Reshaping a minibinder against a class I cytochrome c

We start with an 81-residue helical minibinder, modelled against a class I cytochrome c from a Verrucomicrobiota bacterium.

The target: MIMVLLGSALIAVSVEPESKEKWVAPGAEAQKKNPVAINDSSLAVGQKIYLQRCVGCHGRTGKGDGPDAADLGIHPAKLSDAAVQQQTDGELFWKVTVGKKPMPNYRSRLSPTDRWNVINYLRTLARR

The starting design: SKEEIIRRLLKRLRRSFRHFGRELDQYSEELFQRFRAKLLEKLLKAKTPDEMEEVFFDEHAEMFLKIEEAAAEQARREGRQ

The binder rests on the target through its first and third helices. On helix 1, R12 and R15 pair with the target's acidic patch at D68 and D71, while H19 and F20 cover the area around its P67. On helix 3, F57, A61, F64 and L65 lie along the target's L51 to R53 stretch. The binder's E53, E54 and E68 form salt bridges with target arginines R109, R53 and R60, respectively.

Every structure and effect we discuss comes from computational prediction of the interface, not from measurement. Each candidate makes replacements in the binder and is compared with the parent sequence, meaning the best design up to that point.

1. We begin with E54Q + D58N, and predicted affinity is essentially unchanged. Both replacements turn a helix 3 acid into its neutral amide. Q54 hydrogen-bonds to target R53 where the glutamate made a salt bridge, and N58 keeps the hydrogen bond to target Q52. Preserving shape and polar contacts appears to be enough here. The parent sequence stays.

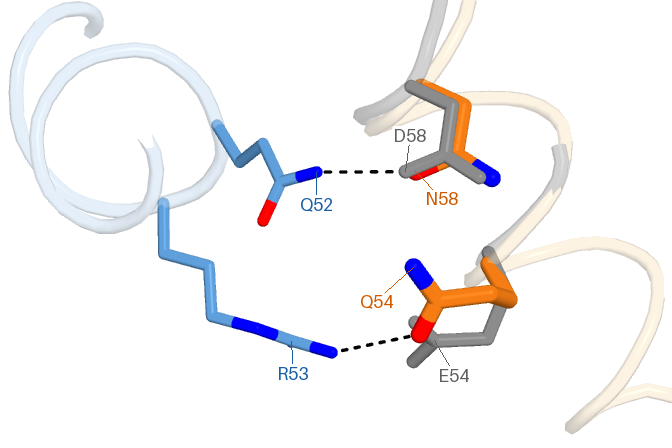
E54Q + D58N beside target Q52 and R53, with old side chains in gray, new ones in orange and target residues in blue. Here and below, any dashes link polar atoms that lie close in one sampled model; the description keeps to bonds found in a majority of the models.

2. S16P + F64L gives a large predicted loss, and the binder can no longer be placed with confidence. In the parent, S16 only grazes target P67, while F64 lies against target L51 and R60. Proline may disrupt helix 1, and leucine offers less surface than the aromatic ring, but we cannot divide the blame. Neither is kept.

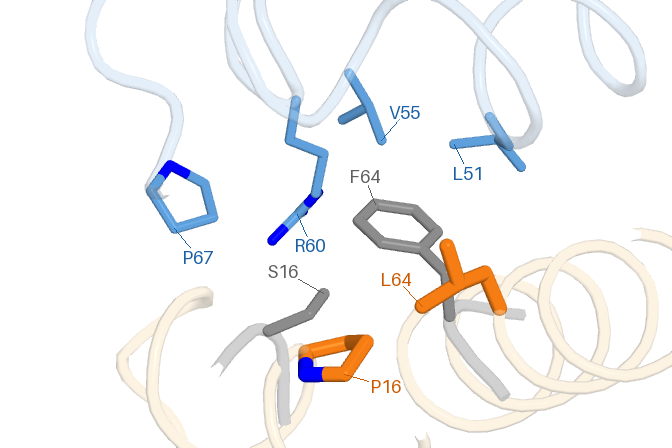
S16P + F64L, shown with target L51, V55, R60 and P67.

3. With F57P, predicted affinity rises sharply. The phenylalanine on helix 3 lay against target Q52 and R53; proline touches just Q52. Less contact does not by itself explain a gain, and proline is usually awkward within a helix. One possibility is that the bulky ring kept the binder from seating well. This candidate becomes the parent sequence.

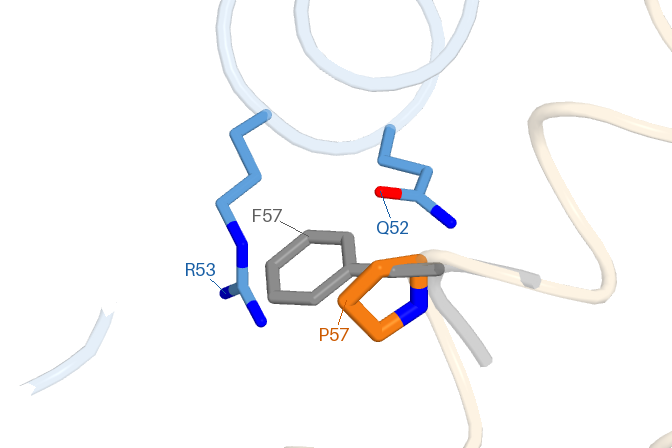
F57P next to target Q52 and R53.

4. P57L + A61Y brings a predicted gain. Leucine moves the contact at 57 from target Q52 to R53. Tyrosine keeps alanine's contacts with target L51 and Q52 and extends to K48, plausibly because a broad ring can lie along the carbon portions of these long side chains. Elsewhere, the binder's R15 loses its bridge to target D68, F20 leaves target R60, and H60 loses a hydrogen bond to the target's L51 backbone. The pair shares the credit, and both replacements enter the parent sequence.

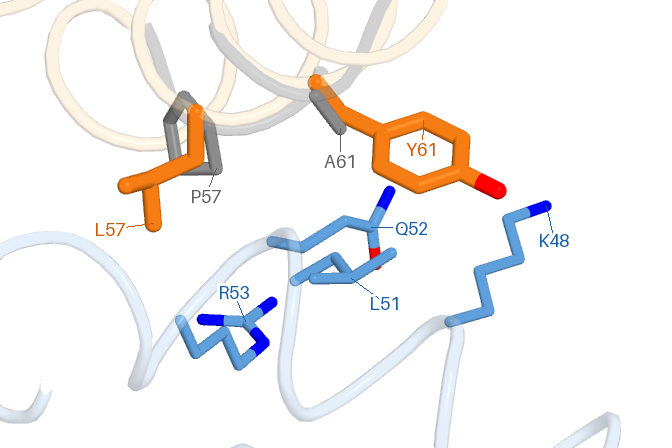
P57L + A61Y with target K48, L51, Q52 and R53, the old binder laid onto the new pose.

5. Next is S16F, which scores level with the parent. Where serine scarcely reached the target, this helix 1 ring settles against its G56, P67 and D68. The binder's R15 also regains target D68, and H60 hydrogen-bonds to the target backbone at L51 and Q52. There is room for a ring, then, yet the added contacts bring no net benefit, for reasons they do not reveal. We keep serine.

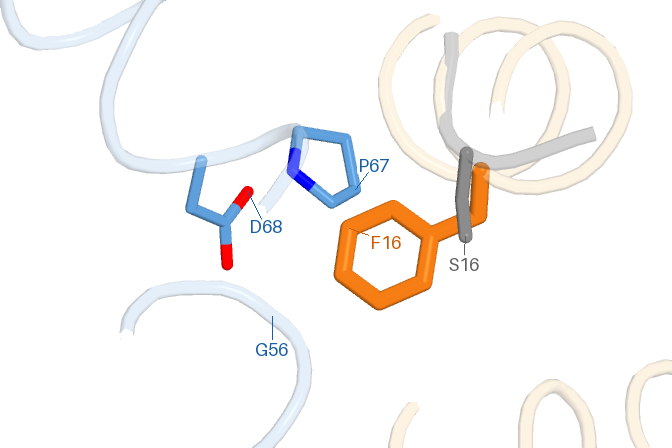
S16F among target G56, P67 and D68.

6. For R15Y + H19E, predicted affinity falls steeply. On helix 1, R15 gives up its salt bridge to target D71, and the tyrosine instead meets G66, P67 and the backbone of R60. H19 had touched target P67 and hydrogen-bonded to the D65 backbone; glutamate lies against target R60. The whole pose shifts, and the binder's E54 loses target R53, although its E53 picks up R53 and R109. Removing positive charge and adding negative charge near an acidic patch is a likely cause. The parent stands.

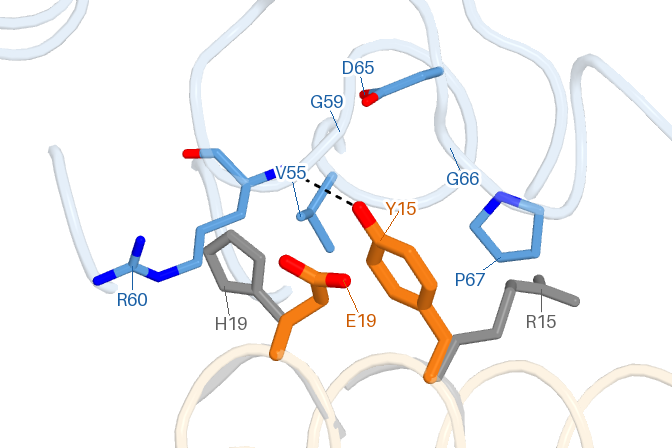
R15Y + H19E with target R60, D65, G66 and P67, the old binder laid onto the new pose.

7. H60F + E68M scores below the parent. Both sit on helix 3. Phenylalanine makes firmer contact with target V55 than histidine did, but methionine only brushes target R60, with which E68 formed a salt bridge. The lost charge pair is the natural suspect, though this candidate cannot separate the two effects. We discard it.

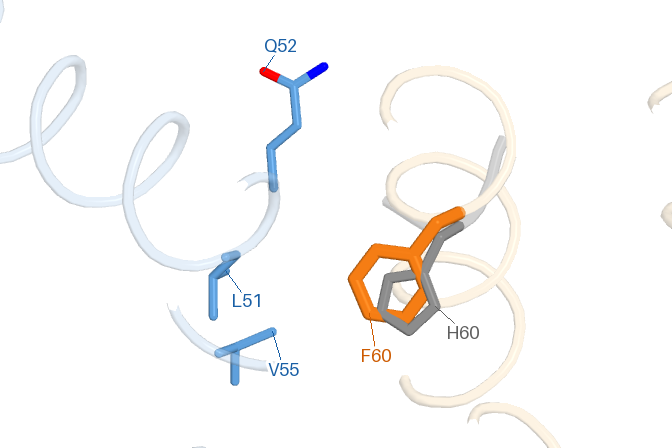
H60F near target L51, Q52 and V55.

8. With D50V + E53H, predicted affinity decreases. Neither helix 3 position holds a steady contact with the target, before or after; the starting design's bridge from E53 to target R109 is already absent in this parent. So the contacts offer no explanation. Removing two acids near an arginine-bearing surface might weaken longer-range attraction. Both acids stay.

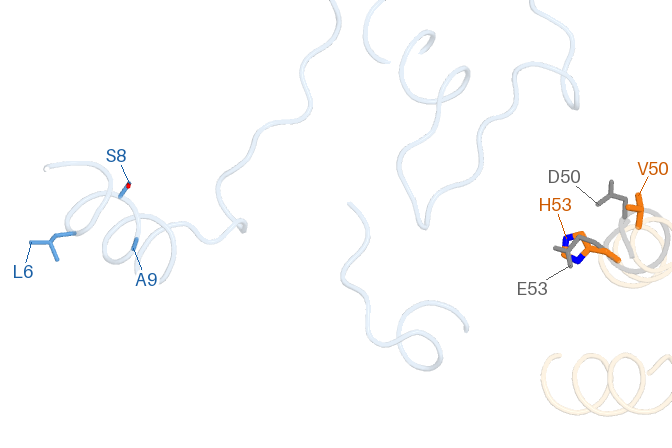
D50V + E53H, drawn with target L6, S8 and A9.

9. E54K produces a predicted loss. The glutamate paired with target R53, whereas lysine finds no stable partner, as we might expect for a positive charge facing another. Salt bridges appear from the binder's R15 to target D68 and from its E53 to target R109, but they do not compensate. Recall that neutral glutamine, which still bonded to R53, was tolerated in an earlier parent. We retain E54.

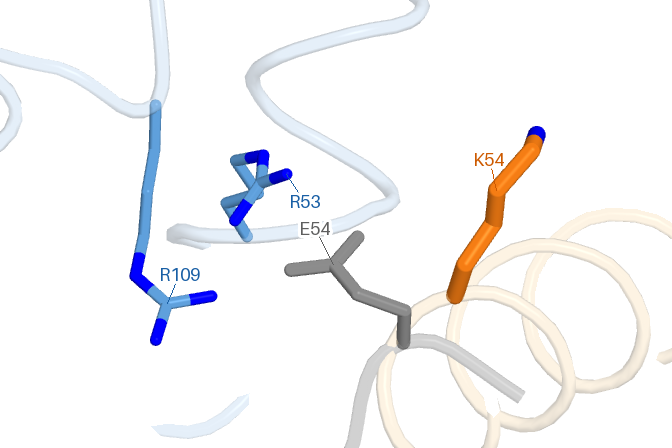
E54K with target R53 and R109.

10. E4Y + E54K scores below the parent. Position 4, early in helix 1, has no lasting target contact as either glutamate or tyrosine. Lysine at 54 again forfeits the bridge to target R53, and much the same substitute contacts appear. Since E54K alone gives a similar result, it probably accounts for this one. Neither replacement goes forward.

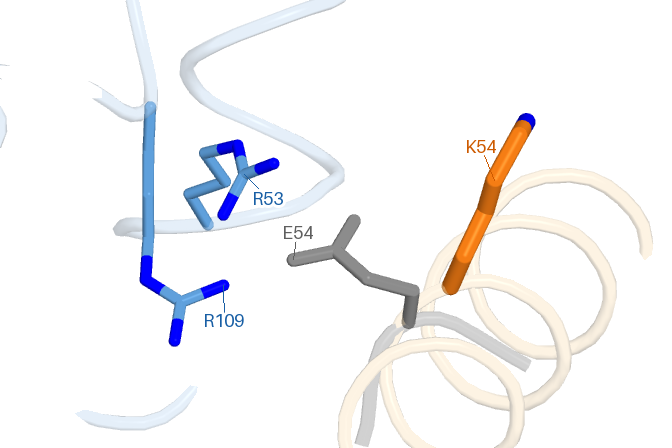
The E54K replacement in this candidate, beside target R53 and R109.

11. With A72E, predicted affinity holds steady. This position lies farther along helix 3, and neither residue engages the target. An extra negative charge apparently does little this far from a partner, so the parent sequence is unchanged.

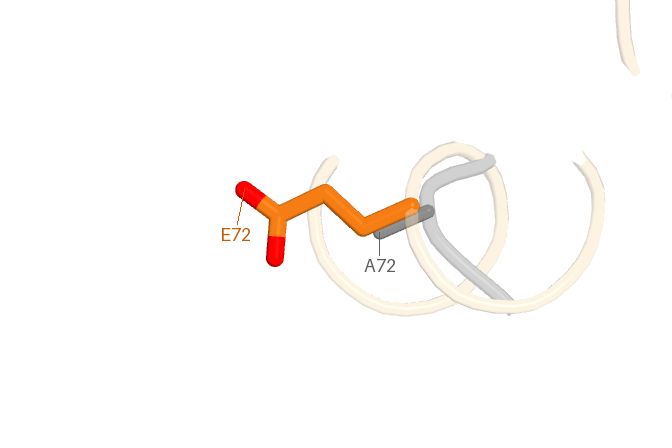
A72E, with no target residue close enough to be drawn.

12. E54K + E68M gives a large predicted loss. Helix 3 now lacks both its bridge to target R53 and its bridge to target R60, and the gains at the binder's R15 and E53 do not rescue it. The drop is greater than for E54K alone, which supports a separate contribution from E68: methionine has similar length but cannot pair with a charge. Both glutamates remain.

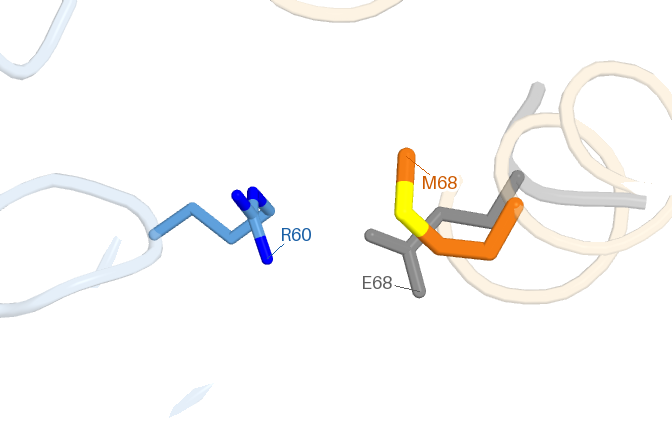
E68M beside target R60.

13. For L57V, predicted affinity falls. Leucine rests against target R53; valine touches both Q52 and R53, and the binder's E54 gains a bridge to target R109. The contacts alone would not lead us to expect a loss. Valine is shorter and branches near the backbone, so it may fit less snugly or support the helix less well, though proline's earlier gain warns against a simple helix argument. Leucine stays.

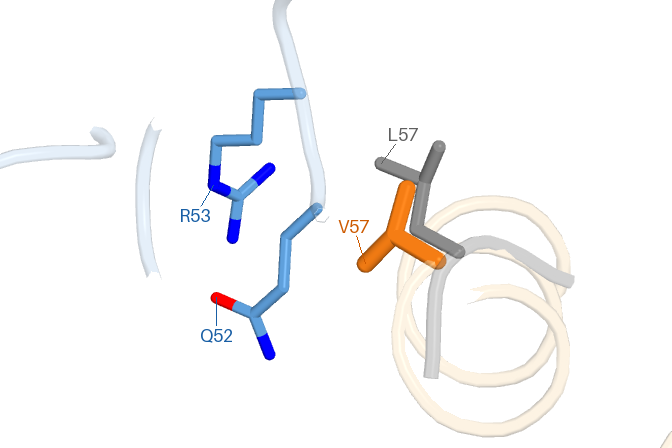
L57V against target Q52 and R53.

14. I5V leaves predicted affinity about where it was. The replacement trims one carbon from a helix 1 side chain that has no steady target contact in either form. A conservative change outside the binding surface seems to matter little, and we keep the parent.

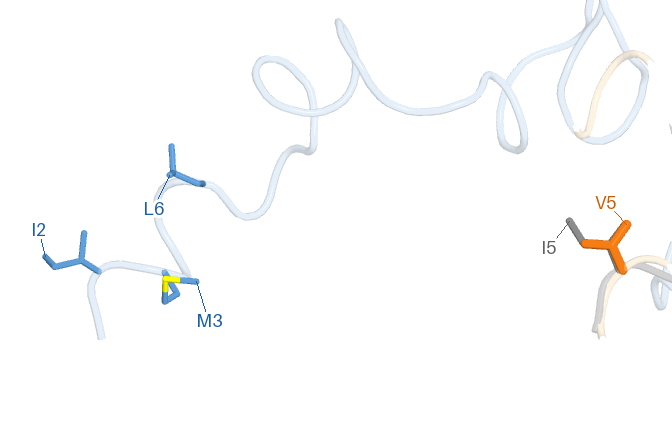
I5V, drawn with target I2, M3 and L6.

15. With L57N + Y61A, predicted affinity decreases. Asparagine touches target Q52 instead of R53, and alanine keeps target L51 and Q52 but cannot reach K48. The binder's F20 and L65 recover contacts with target R60 and L51, respectively, without making up the difference. This fits the idea that leucine and tyrosine provide useful nonpolar cover, although it isolates neither. The parent stands.

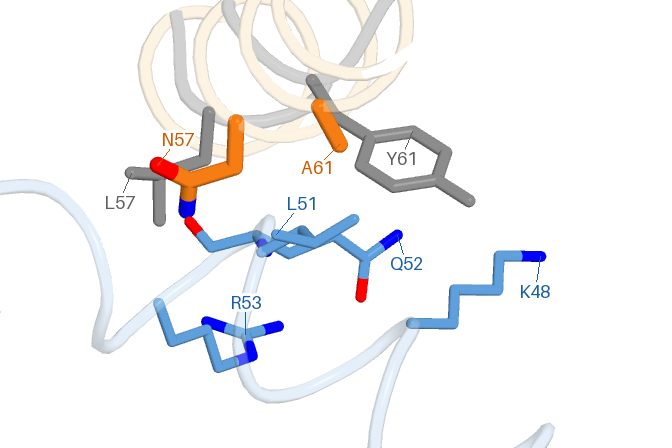
L57N + Y61A with target K48, L51, Q52 and R53.

16. M52F + E54T results in a predicted loss. Binder position 52, on helix 3, makes no steady target contact either way. Threonine at 54 loses target R53, probably because it is uncharged and too short to bond as glutamine did. The pose also shifts, with bridges forming from the binder's R15 to target D68 and from its E53 to target R109. Either replacement could contribute, and neither is kept.

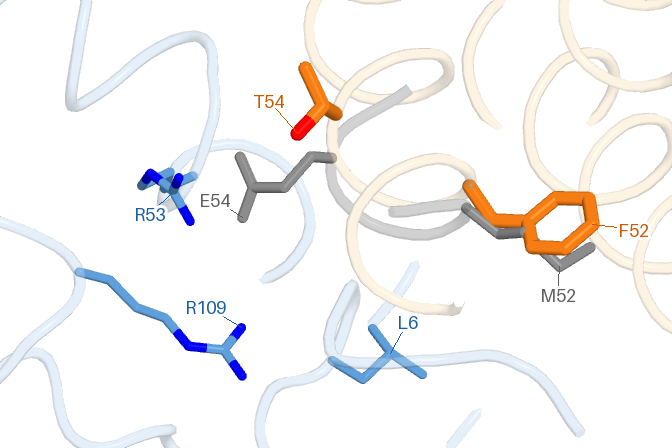
M52F + E54T, shown with target L6, R53 and R109.

The best design overall is therefore candidate 4. It differs from the start by F57L + A61Y, scores far above it, and has a confidently predicted interface.

Its sequence: SKEEIIRRLLKRLRRSFRHFGRELDQYSEELFQRFRAKLLEKLLKAKTPDEMEEVFLDEHYEMFLKIEEAAAEQARREGRQ

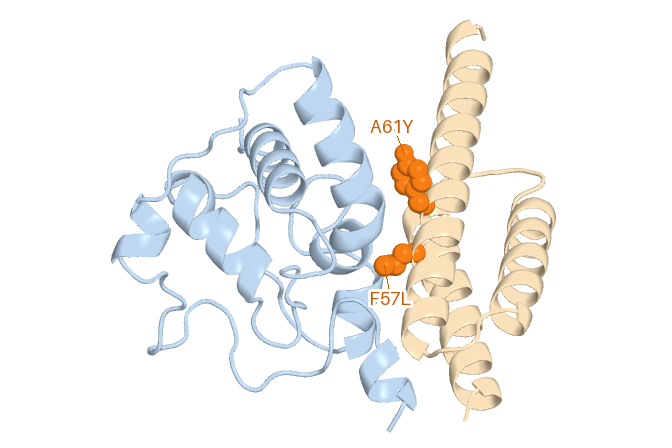
The whole final complex, with the target in pale blue, the binder in pale orange and side chains that differ from the start as orange spheres.

So what does this target want from a binder? On helix 3, the predictions favor leucine at 57 against target R53, together with tyrosine at 61 across target K48, L51 and Q52. F64 continues that surface over target L51, V55 and R60. On either side, they favor glutamates: E54 for target R53 and E68 for target R60. Glutamine may serve at 54, since it keeps a bond to the arginine.

On helix 1, the favored design presents R12 and R15 to target D68 and D71, H19 to the target's D65 backbone and P67, and F20 to its V55 and P67. R12 and F20 are never varied, and R15, H19 and F64 change only in pairs, so their individual importance remains an inference.

The predictions argue against lysine at 54, methionine at 68, and the original phenylalanine or a valine at 57. They also suggest caution with proline at 16, with removing the acids at 50 and 53, and with making helix 1 more negative where it faces the target's aspartates. Extra contacts alone are a poor guide: what these models favor is well-fitted nonpolar side chains flanked by complementary charges.